The target was the 50S ribosomal protein L18e from an unclassified Candidatus Micrarchaeota.

Target sequence: MALKIKSDNIVKKGEIISLVKRKLGAGRRLAALLNRPKRKGAGVNLWKIGKNSKQGDVVAVPGKVLSAGELSHSVTVAAFAFSAGAKQKLEKAGCKCIALSQLGEKELKAAKIII

Starting antibody Fv, numbered sequentially along each chain: VH: DVQLQESGPSLVKPSQTLSLTCSVTGDSVDSGFWSWIRKFPGNRLEYMGYVLGEENTYYNPSLKSRISITRDTSKNQYYLDLNSVTTEDTATYYCANLNRGYWGQGTLVTVSA VL: DIVLTQSPATLSVTPGNSVSLSCRASQSVRDYVHWYQQKSHESPRLLIKYGSNLESGIPSRFRGRGRGTRFRLSINSVETEDFGMYFCQQSYHLLETFGGGTKLEIK

Computed backbone of the complex, before any changes:
């Protein structure tokens, strides 16, 4: 475990540690991305998720999901955080919102990482 | 106005396959997470799994090789198949879309010789 | 599995009084807890999403609070239509789980 955790946020530290322990390349990549300085992880709007995913995909966002844009298809979105507007729109589109560290092994291997 | 309605047998013998249908009106099974949930005697609820589209399913690990959840968009229905049932599978079975807050009325299935 | 423990199992109340129902998670589920009401012979009805977000059409006498491992559902000035079962549910993990329920009954 070479990754130095830089966040004072206890929830974020827990997510990073959980992802590193998965012993999967995708888990370690998500942990490194989540551990980036705050200014580099400005967030991902829904339009970008919509553009880069299709029905039934698993999407992993190592940061916060923001509410600009729409989706017209249903995906699993795992993220560190969601704005209230993003949660509302994702659920209206029939999406599932879960915590980033809570993806199962099958889902993590299949996840599309969007930054 | 969205409605979910379970249908299927109320009595199944041990070792058989329990097969249930959820008929959906007011929304399309083409998108969204369409689930099965069961309530055992004593009010314990167990999440069984979901289907999303043609290729995305999730099953409770405790049910893994026994369970299959499928859908038929032309009939706007989705289905539960639970193989090799025992008396411990006696429960009220609900279809649901938990993200949207939709639940069926539930159907009691008794597994008995 | 993430275990949700609801208490009390049964809560007797006179209409007009206020009540609070408890749901405790075996590990942090952040704000990923939802509350349902199920009356006799009816489908479960979603009341609260994400700890505190009141669903459209649900009376404002229902209020949710909590984060992490401790969650509560409050009903101010209980009405006769409120009697029935109440369940909490977590969506933090793909394997979603439910509490054992609290039965709200007339005293």
């Amino acid at each position: 475990m070479a990754l130095k955790i830089k966040s004072d946020n206890i929830v974020k530290k827990g997510e990073i540690i959980s992802l590193v322990k998965r012993k999967l390349g995708a888990g370690r990549r998500l942990a490194a991305l989540l551990n980036r300085p705050k200014r580099k992880g400005a967030g991902v709007n829904l339009w970008k998720i919509g553009k880069n995913s299709k029905q039934g995909d698993v999407v992993a966002v190592p940061g916060k999901v923001l509410s600009a844009g729409e989706l017209s298809h249903s995906v699993t979105v795992a993220a560190f955080a969601f704005s209230a507007g993003a949660k509302q729109k994702l659920e209206k589109a029939g999406c599932k919102c879960i915590a980033l560290s809570q993806l199962g092994e099958k889902e993590l291997k299949a996840a599309k990482i969007i930054i | 106005d969205v409605q979910l309605q379970e249908s299927g047998p109320s009595l199944v013998k041990p070792s058989q396959t329990l097969s249930l249908t959820c008929s959906v009106t007011g929304d399309s099974v083409d998108s969204g997470f369409w689930s099965w949930i069961r309530k055992f005697p004593g009010n314990r609820l167990e999440y069984m799994g979901y289907v999303l589209g043609e290729e995305n399913t999730y099953y409770n690990p405790s049910l893994k090789s026994r369970i299959s959840i499928t859908r038929d968009t032309s009939k706007n229905q989705y289905y539960l198949d639970l193989n090799s049932v025992t008396t411990e599978d006696t429960a009220t079975y609900y279809c649901a879309n938990l993200n949207r807050g939709y639940w069926g009325q539930g159907t009691l299935v008794t597994v008995s010789a | 599995d993430i275990v949700l423990t609801q208490s009390p199992a049964t809560l007797s109340v006179t209409p007009g009084n206020s009540v609070s129902l408890s749901c405790r998670a075996s590990q942090s589920v952040r704000d990923y807890v939802h509350w349902y009401q199920q009356k006799s012979h009816e489908s479960p009805r979603l009341l609260i999403k994400y700890g505190s977000n009141l669903e459209s059409g649900i009376p404002s006498r229902f209020r949710g609070r909590g984060r992490g491992t401790r969650f509560r559902l409050s009903i101010n000035s209980v009405e006769t239509e409120d009697f029935g079962m109440y369940f909490c549910q977590q969506s933090y993990h793909l394997l979603e789980t439910f509490g054992g329920g609290t039965k709200l009954e007339i005293k």

The structures and binding outcomes described here were all computed, and none was measured.

For the heavy-chain F33Q mutant, predicted affinity fell sharply relative to the starting sequence. In CDR-H1, Phe33 had rested against target Val75, Thr76, Gly94, Cys95 and Lys96, a patch of neighbouring strands and the adjoining loop. With glutamine there, the complex could not be modelled reliably. The flexible amide probably could not replace the broad, flat surface of the ring. The starting sequence remained the parent.

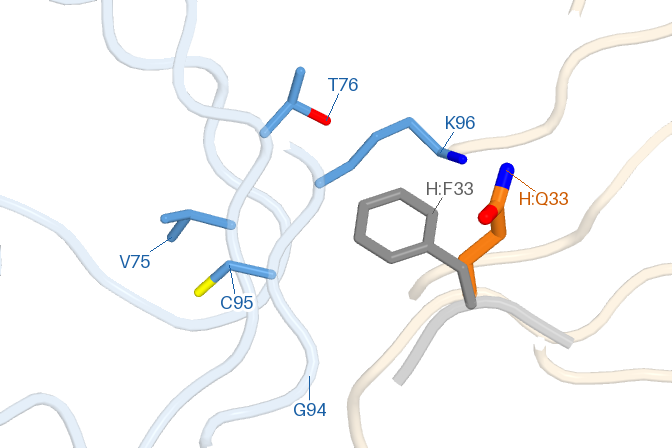
Heavy-chain F33Q laid onto the parent pose beside target Val75, Thr76, Gly94, Cys95 and Lys96, with the old side chain in gray, the new one in orange and target residues in blue. Here and below, any dashes link polar atoms that lie close in one sampled model; the text follows the consensus of the predictions, so the two can differ.

Light-chain K49R was predicted to be binding-neutral. Lys49, a framework residue, had lain against Glu91 on a target helix and formed a salt bridge with it. Arginine did the same, suggesting that either positive side chain could serve. The change was not retained.

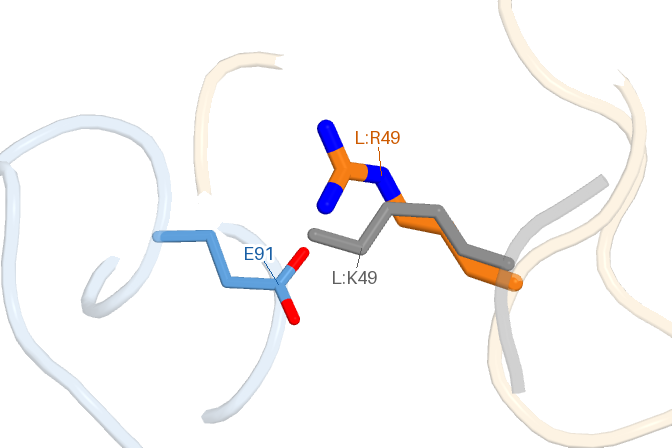
Light-chain K49R with target Glu91.

Taken together, light-chain H93G and E96D were predicted to bind the target more tightly than the parent sequence. In CDR-L3, His93 had contacted target Gln102, and Glu96 had formed a salt bridge with target Lys96. Gly93 only grazed target Lys96, Ile98 and Gln102, while the shorter Asp96 scarcely reached the lysine. Light-chain Tyr92, however, gained a backbone-to-backbone hydrogen bond with target Ala99, and light-chain Leu94 gained contact with target Lys96. Light-chain Lys49 lost its packing against target Glu91. The smaller residues may have let the loop settle closer to the target strand, although neither change could be credited separately. Both were carried into the new parent sequence.

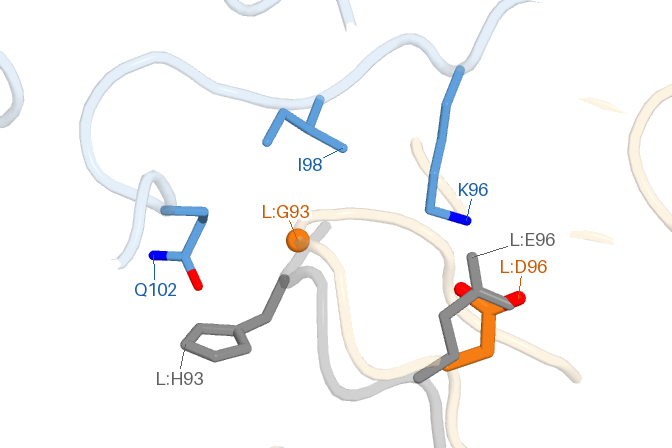
Light-chain H93G and E96D with target Lys96, Ile98 and Gln102.

The binder bearing light-chain D96S was modelled to engage the target about as tightly as the parent sequence did. Serine lost the marginal contact of Asp96 with target Lys96, and light-chain Leu94 also ceased to rest against that lysine. A negative charge at this position therefore appeared dispensable in this background. Asp96 was kept.

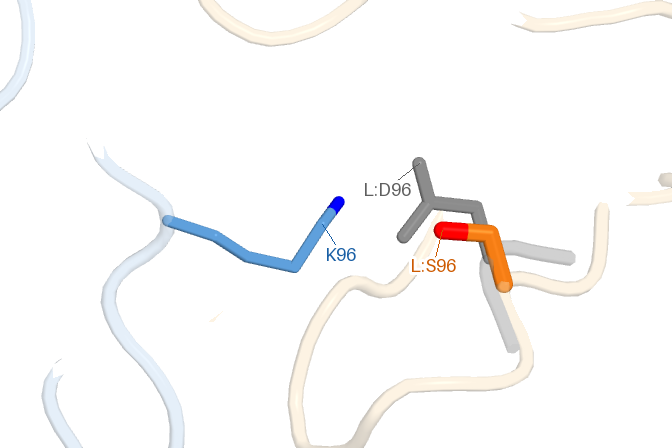
Light-chain D96S with target Lys96.

For heavy-chain G53S, the computed call was better binding. Neither glycine nor serine at this CDR-H2 position made a stable contact with the target. Elsewhere, the backbone of heavy-chain Thr57 gained a hydrogen bond to target Lys106, and light-chain Lys49 regained its packing against target Glu91. Any benefit was presumably indirect, perhaps because serine restricted a loop that glycine had left flexible. This mutant became the parent sequence.

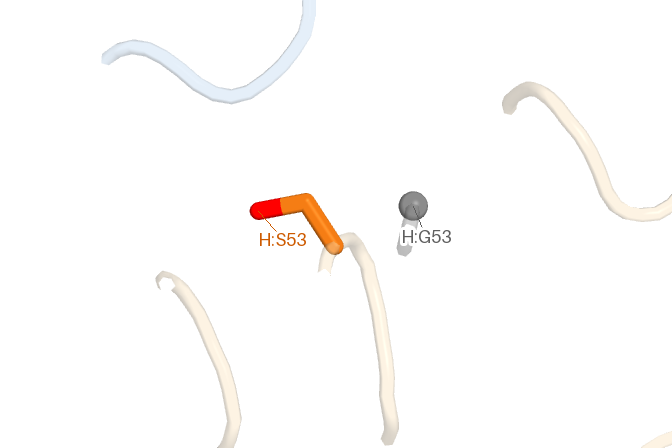
Heavy-chain G53S, with no target residue near enough to be drawn.

For the mutant combining heavy-chain F33L and R100P, predicted affinity dropped far below that of the parent sequence. Phe33 had covered the target patch around Thr76 and Cys95. Arg100, in CDR-H3, had hydrogen-bonded to the backbone of target Ala93 and lain against target Gly94. The mutant yielded no dependable binding arrangement. Leucine lacks a flat ring, and proline both removes the arginine's hydrogen-bond donors and constrains the backbone, so either change or both could have been responsible. Neither was retained.

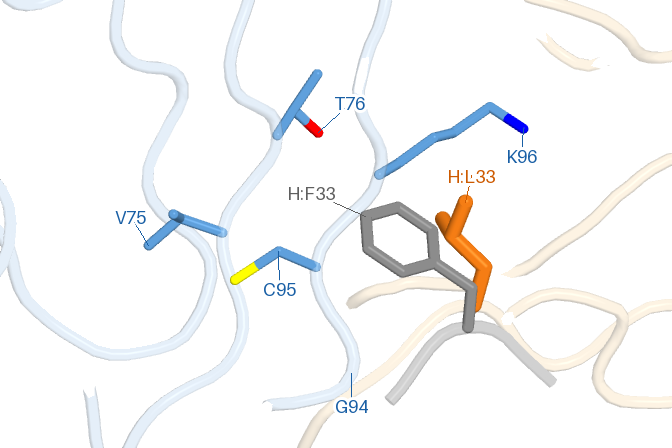
Heavy-chain F33L laid onto the parent pose beside target Val75, Thr76, Gly94, Cys95 and Lys96.

Light-chain E55M was neutral for predicted binding. This CDR-L2 position had no persistent target contact as either glutamate or methionine, which probably explained why removing the charge mattered so little. Light-chain Lys49 again lost its packing against target Glu91, without evident cost. The parent sequence was unchanged.

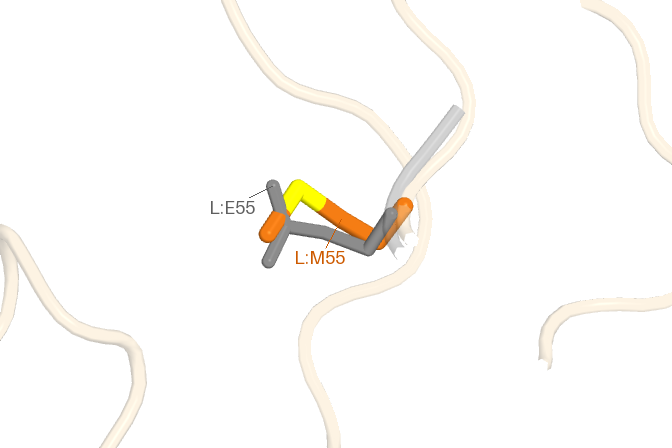
Light-chain E55M, with no target residue within drawing range.

In combination, light-chain R30S and L94G were expected to bind the target much less tightly than the parent sequence. Arg30, in CDR-L1, had lain against target Val11 and hydrogen-bonded to the backbone of target Phe80. Leu94, in CDR-L3, had nestled against target Lys96, Ile98 and Glu107. No reliable complex was obtained with the two side chains cut back. Serine was probably too short to reach the arginine's partners, and glycine offered no side chain for hydrophobic packing, but their separate costs were unknown. Both changes were discarded.

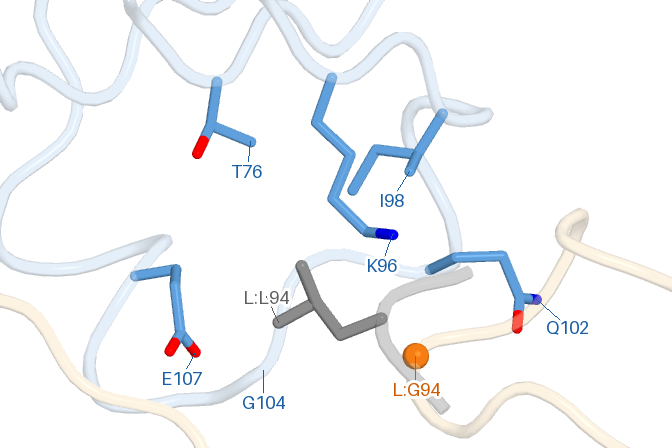
Light-chain L94G laid onto the parent pose beside target Thr76, Lys96, Ile98, Gln102, Gly104 and Glu107.

The binder bearing light-chain D96Y was predicted to engage the target far less tightly than the parent sequence did. In the model of the current parent, Asp96 formed a salt bridge with target Lys96. Tyrosine made no lasting target contact, and the binder adopted a different pose, losing the packing of light-chain Leu94 against target Lys96 and of light-chain Lys49 against target Glu91. Because uncharged serine had been tolerated here, the bulk of the ring was a likelier cause than the lost charge. Asp96 was kept.

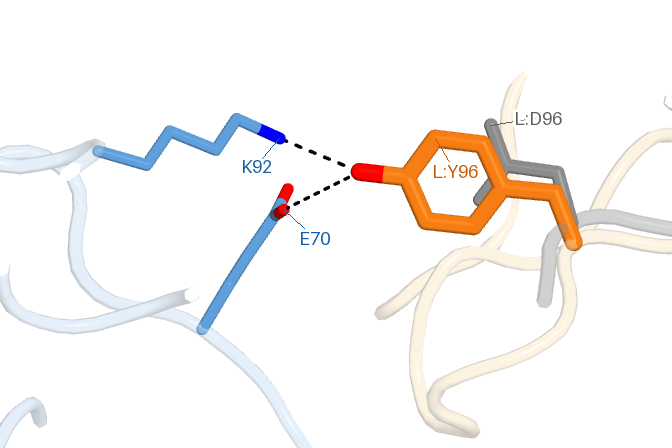
Light-chain D96Y, with the parent binder laid onto the mutant pose near target Glu70 and Lys92.

Heavy-chain F33H returned a prediction of improved binding. Like phenylalanine, histidine lay against target Thr76, Cys95 and Lys96, but it also formed hydrogen bonds to Thr76 and to the backbone of target Gly94. It no longer covered target Val75, which heavy-chain Leu52 now contacted. Heavy-chain Asn56 gained a hydrogen bond to target Thr76, and heavy-chain Asn99 came to rest against target Glu91 as light-chain Lys49 lost its packing there. Given the result with glutamine, polarity alone seemed insufficient. This partly polar patch appeared to favor a flat ring that could also form hydrogen bonds. The change was carried into the parent sequence.

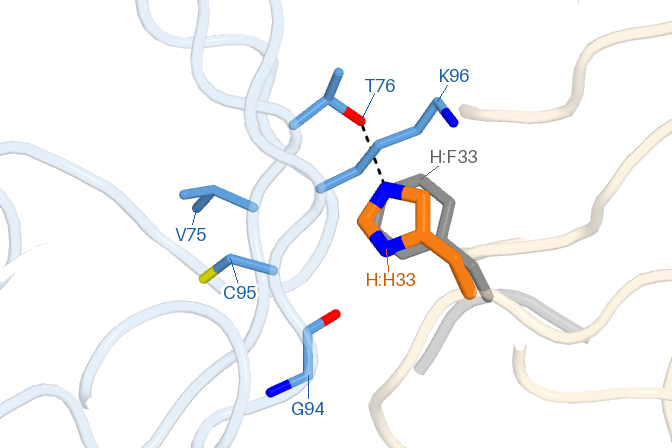
Heavy-chain F33H with target Val75, Thr76, Gly94, Cys95 and Lys96.

For the heavy-chain Y50F mutant, computed affinity fell steeply relative to the parent sequence. Tyr50, in CDR-H2, had lain against target Lys96, whereas Phe50 contacted target Ile17 in a different pose. Only a hydroxyl had been removed, and it had formed no identified hydrogen bond to the target, so the contacts did not explain the size of the loss. Tyr50 was kept.

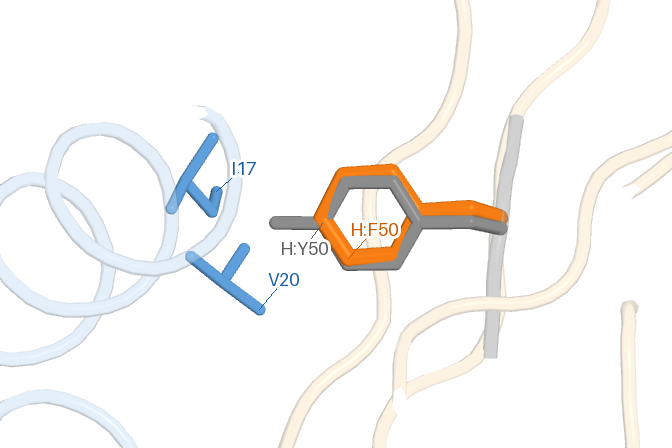
Heavy-chain Y50F, with the parent binder laid onto the mutant pose near target Ile17 and Val20.

Heavy-chain N99P was predicted to be neither a gain nor a loss for binding. Asn99, in CDR-H3, had contacted target Glu91 and hydrogen-bonded to the backbone of target Cys95. Proline gave up that bond but sat against target Glu91, Cys95 and Lys96, while the backbone of heavy-chain Leu52 gained a hydrogen bond to target Gln55. These gains may have offset the loss. The change was not adopted.

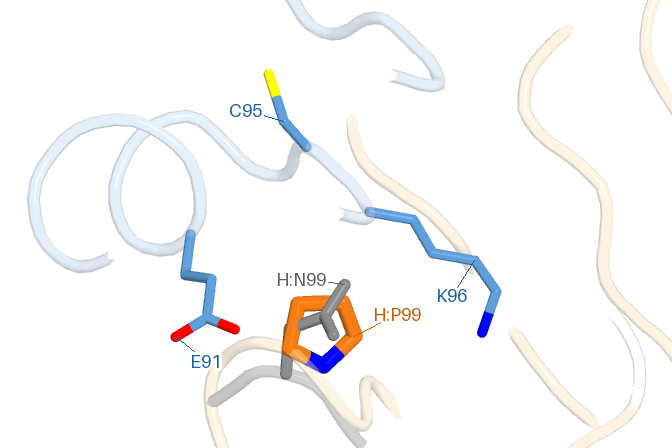
Heavy-chain N99P with target Glu91, Cys95 and Lys96.

Taken together, heavy-chain D30E and light-chain D96E were expected to bind the target about as tightly as the parent sequence. The CDR-H1 residue hydrogen-bonded to target Gln55 through its own backbone, both before and after the side chain was lengthened. Light-chain Glu96 preserved the salt bridge that aspartate had made with target Lys96. Tolerance of the restored glutamate hinted that H93G had mattered more in the earlier CDR-L3 pair, although the comparison did not isolate it. Neither change was retained.

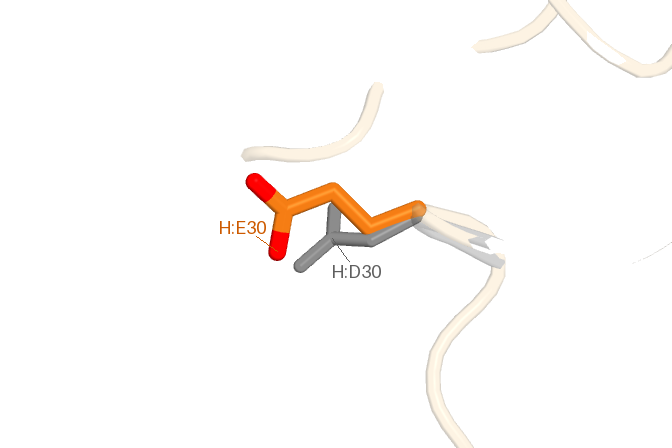
Heavy-chain D30E, with no target residue close enough to be shown.

The binder bearing light-chain Y50F matched the parent sequence in predicted binding strength. Tyr50, in CDR-L2, had lain against target Lys87 and Glu91 and hydrogen-bonded to the glutamate. Phenylalanine kept the packing without that bond, and the backbone of heavy-chain Leu52 gained a hydrogen bond to target Gln55. The ring thus seemed to matter more than the hydroxyl on this helix face. The parent sequence was kept.

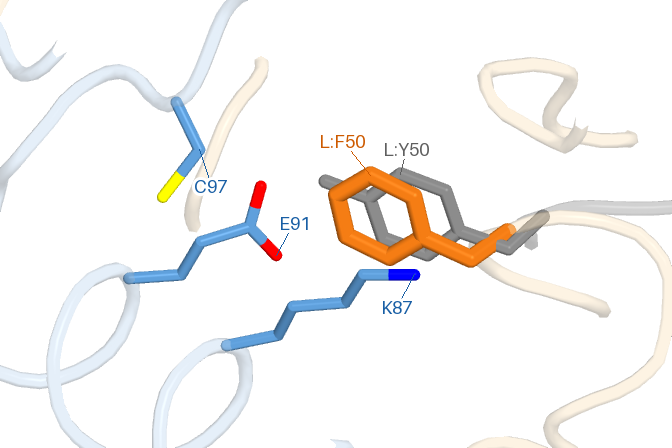
Light-chain Y50F with target Lys87, Glu91 and Cys97.

For heavy-chain S53N, the computed call was no appreciable difference. Ser53 brushed target Gly56 in the current parent, and asparagine only skimmed target Gln55 and Gly56. This was consistent with a peripheral position where having a side chain mattered more, through loop shape, than which of the two was present. Ser53 was kept.

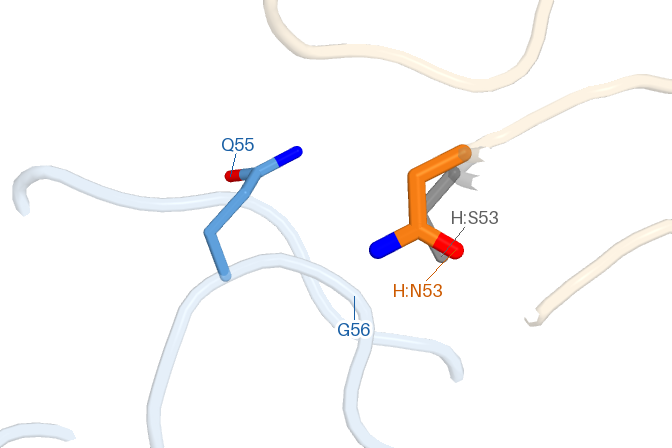
Heavy-chain S53N with target Gln55 and Gly56.

The best design overall carried heavy-chain F33H and G53S with light-chain H93G and E96D. It was predicted to bind far better than the starting sequence, and its interface was modelled with confidence.

Final sequence: VH: DVQLQESGPSLVKPSQTLSLTCSVTGDSVDSGHWSWIRKFPGNRLEYMGYVLSEENTYYNPSLKSRISITRDTSKNQYYLDLNSVTTEDTATYYCANLNRGYWGQGTLVTVSA VL: DIVLTQSPATLSVTPGNSVSLSCRASQSVRDYVHWYQQKSHESPRLLIKYGSNLESGIPSRFRGRGRGTRFRLSINSVETEDFGMYFCQQSYGLLDTFGGGTKLEIK

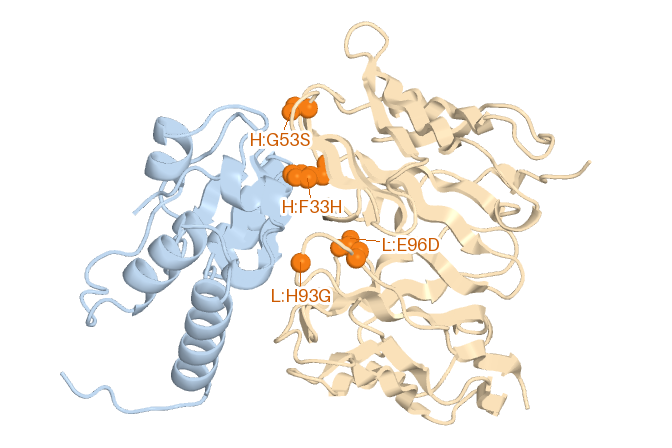
The final complex, with the target in pale blue, the binder in pale orange and the side chains that differ from the start as orange spheres.

Overall, the predictions favored a binder centred on the target surface around Thr76 and Gly94 to Ala99. Heavy-chain position 33 did best with a flat ring capable of hydrogen bonding, and heavy-chain position 50 with tyrosine against target Lys96. Light-chain Leu94 supplied hydrophobic packing on target Ile98, while light-chain Arg30 and heavy-chain Arg100 reached target backbone groups, though these residues were changed only in pairs. At target Glu91, either basic residue served at light-chain position 49 and either tyrosine or phenylalanine at light-chain position 50. The models also favored serine or asparagine over glycine at heavy-chain position 53, and glycine at light-chain position 93 alongside an acidic or small residue at 96.

The predictions argued against glutamine at heavy-chain position 33, phenylalanine at heavy-chain position 50 and a bulky ring at light-chain position 96. They likewise disfavored combining heavy-chain F33L with R100P, or truncating light-chain Arg30 and Leu94 together.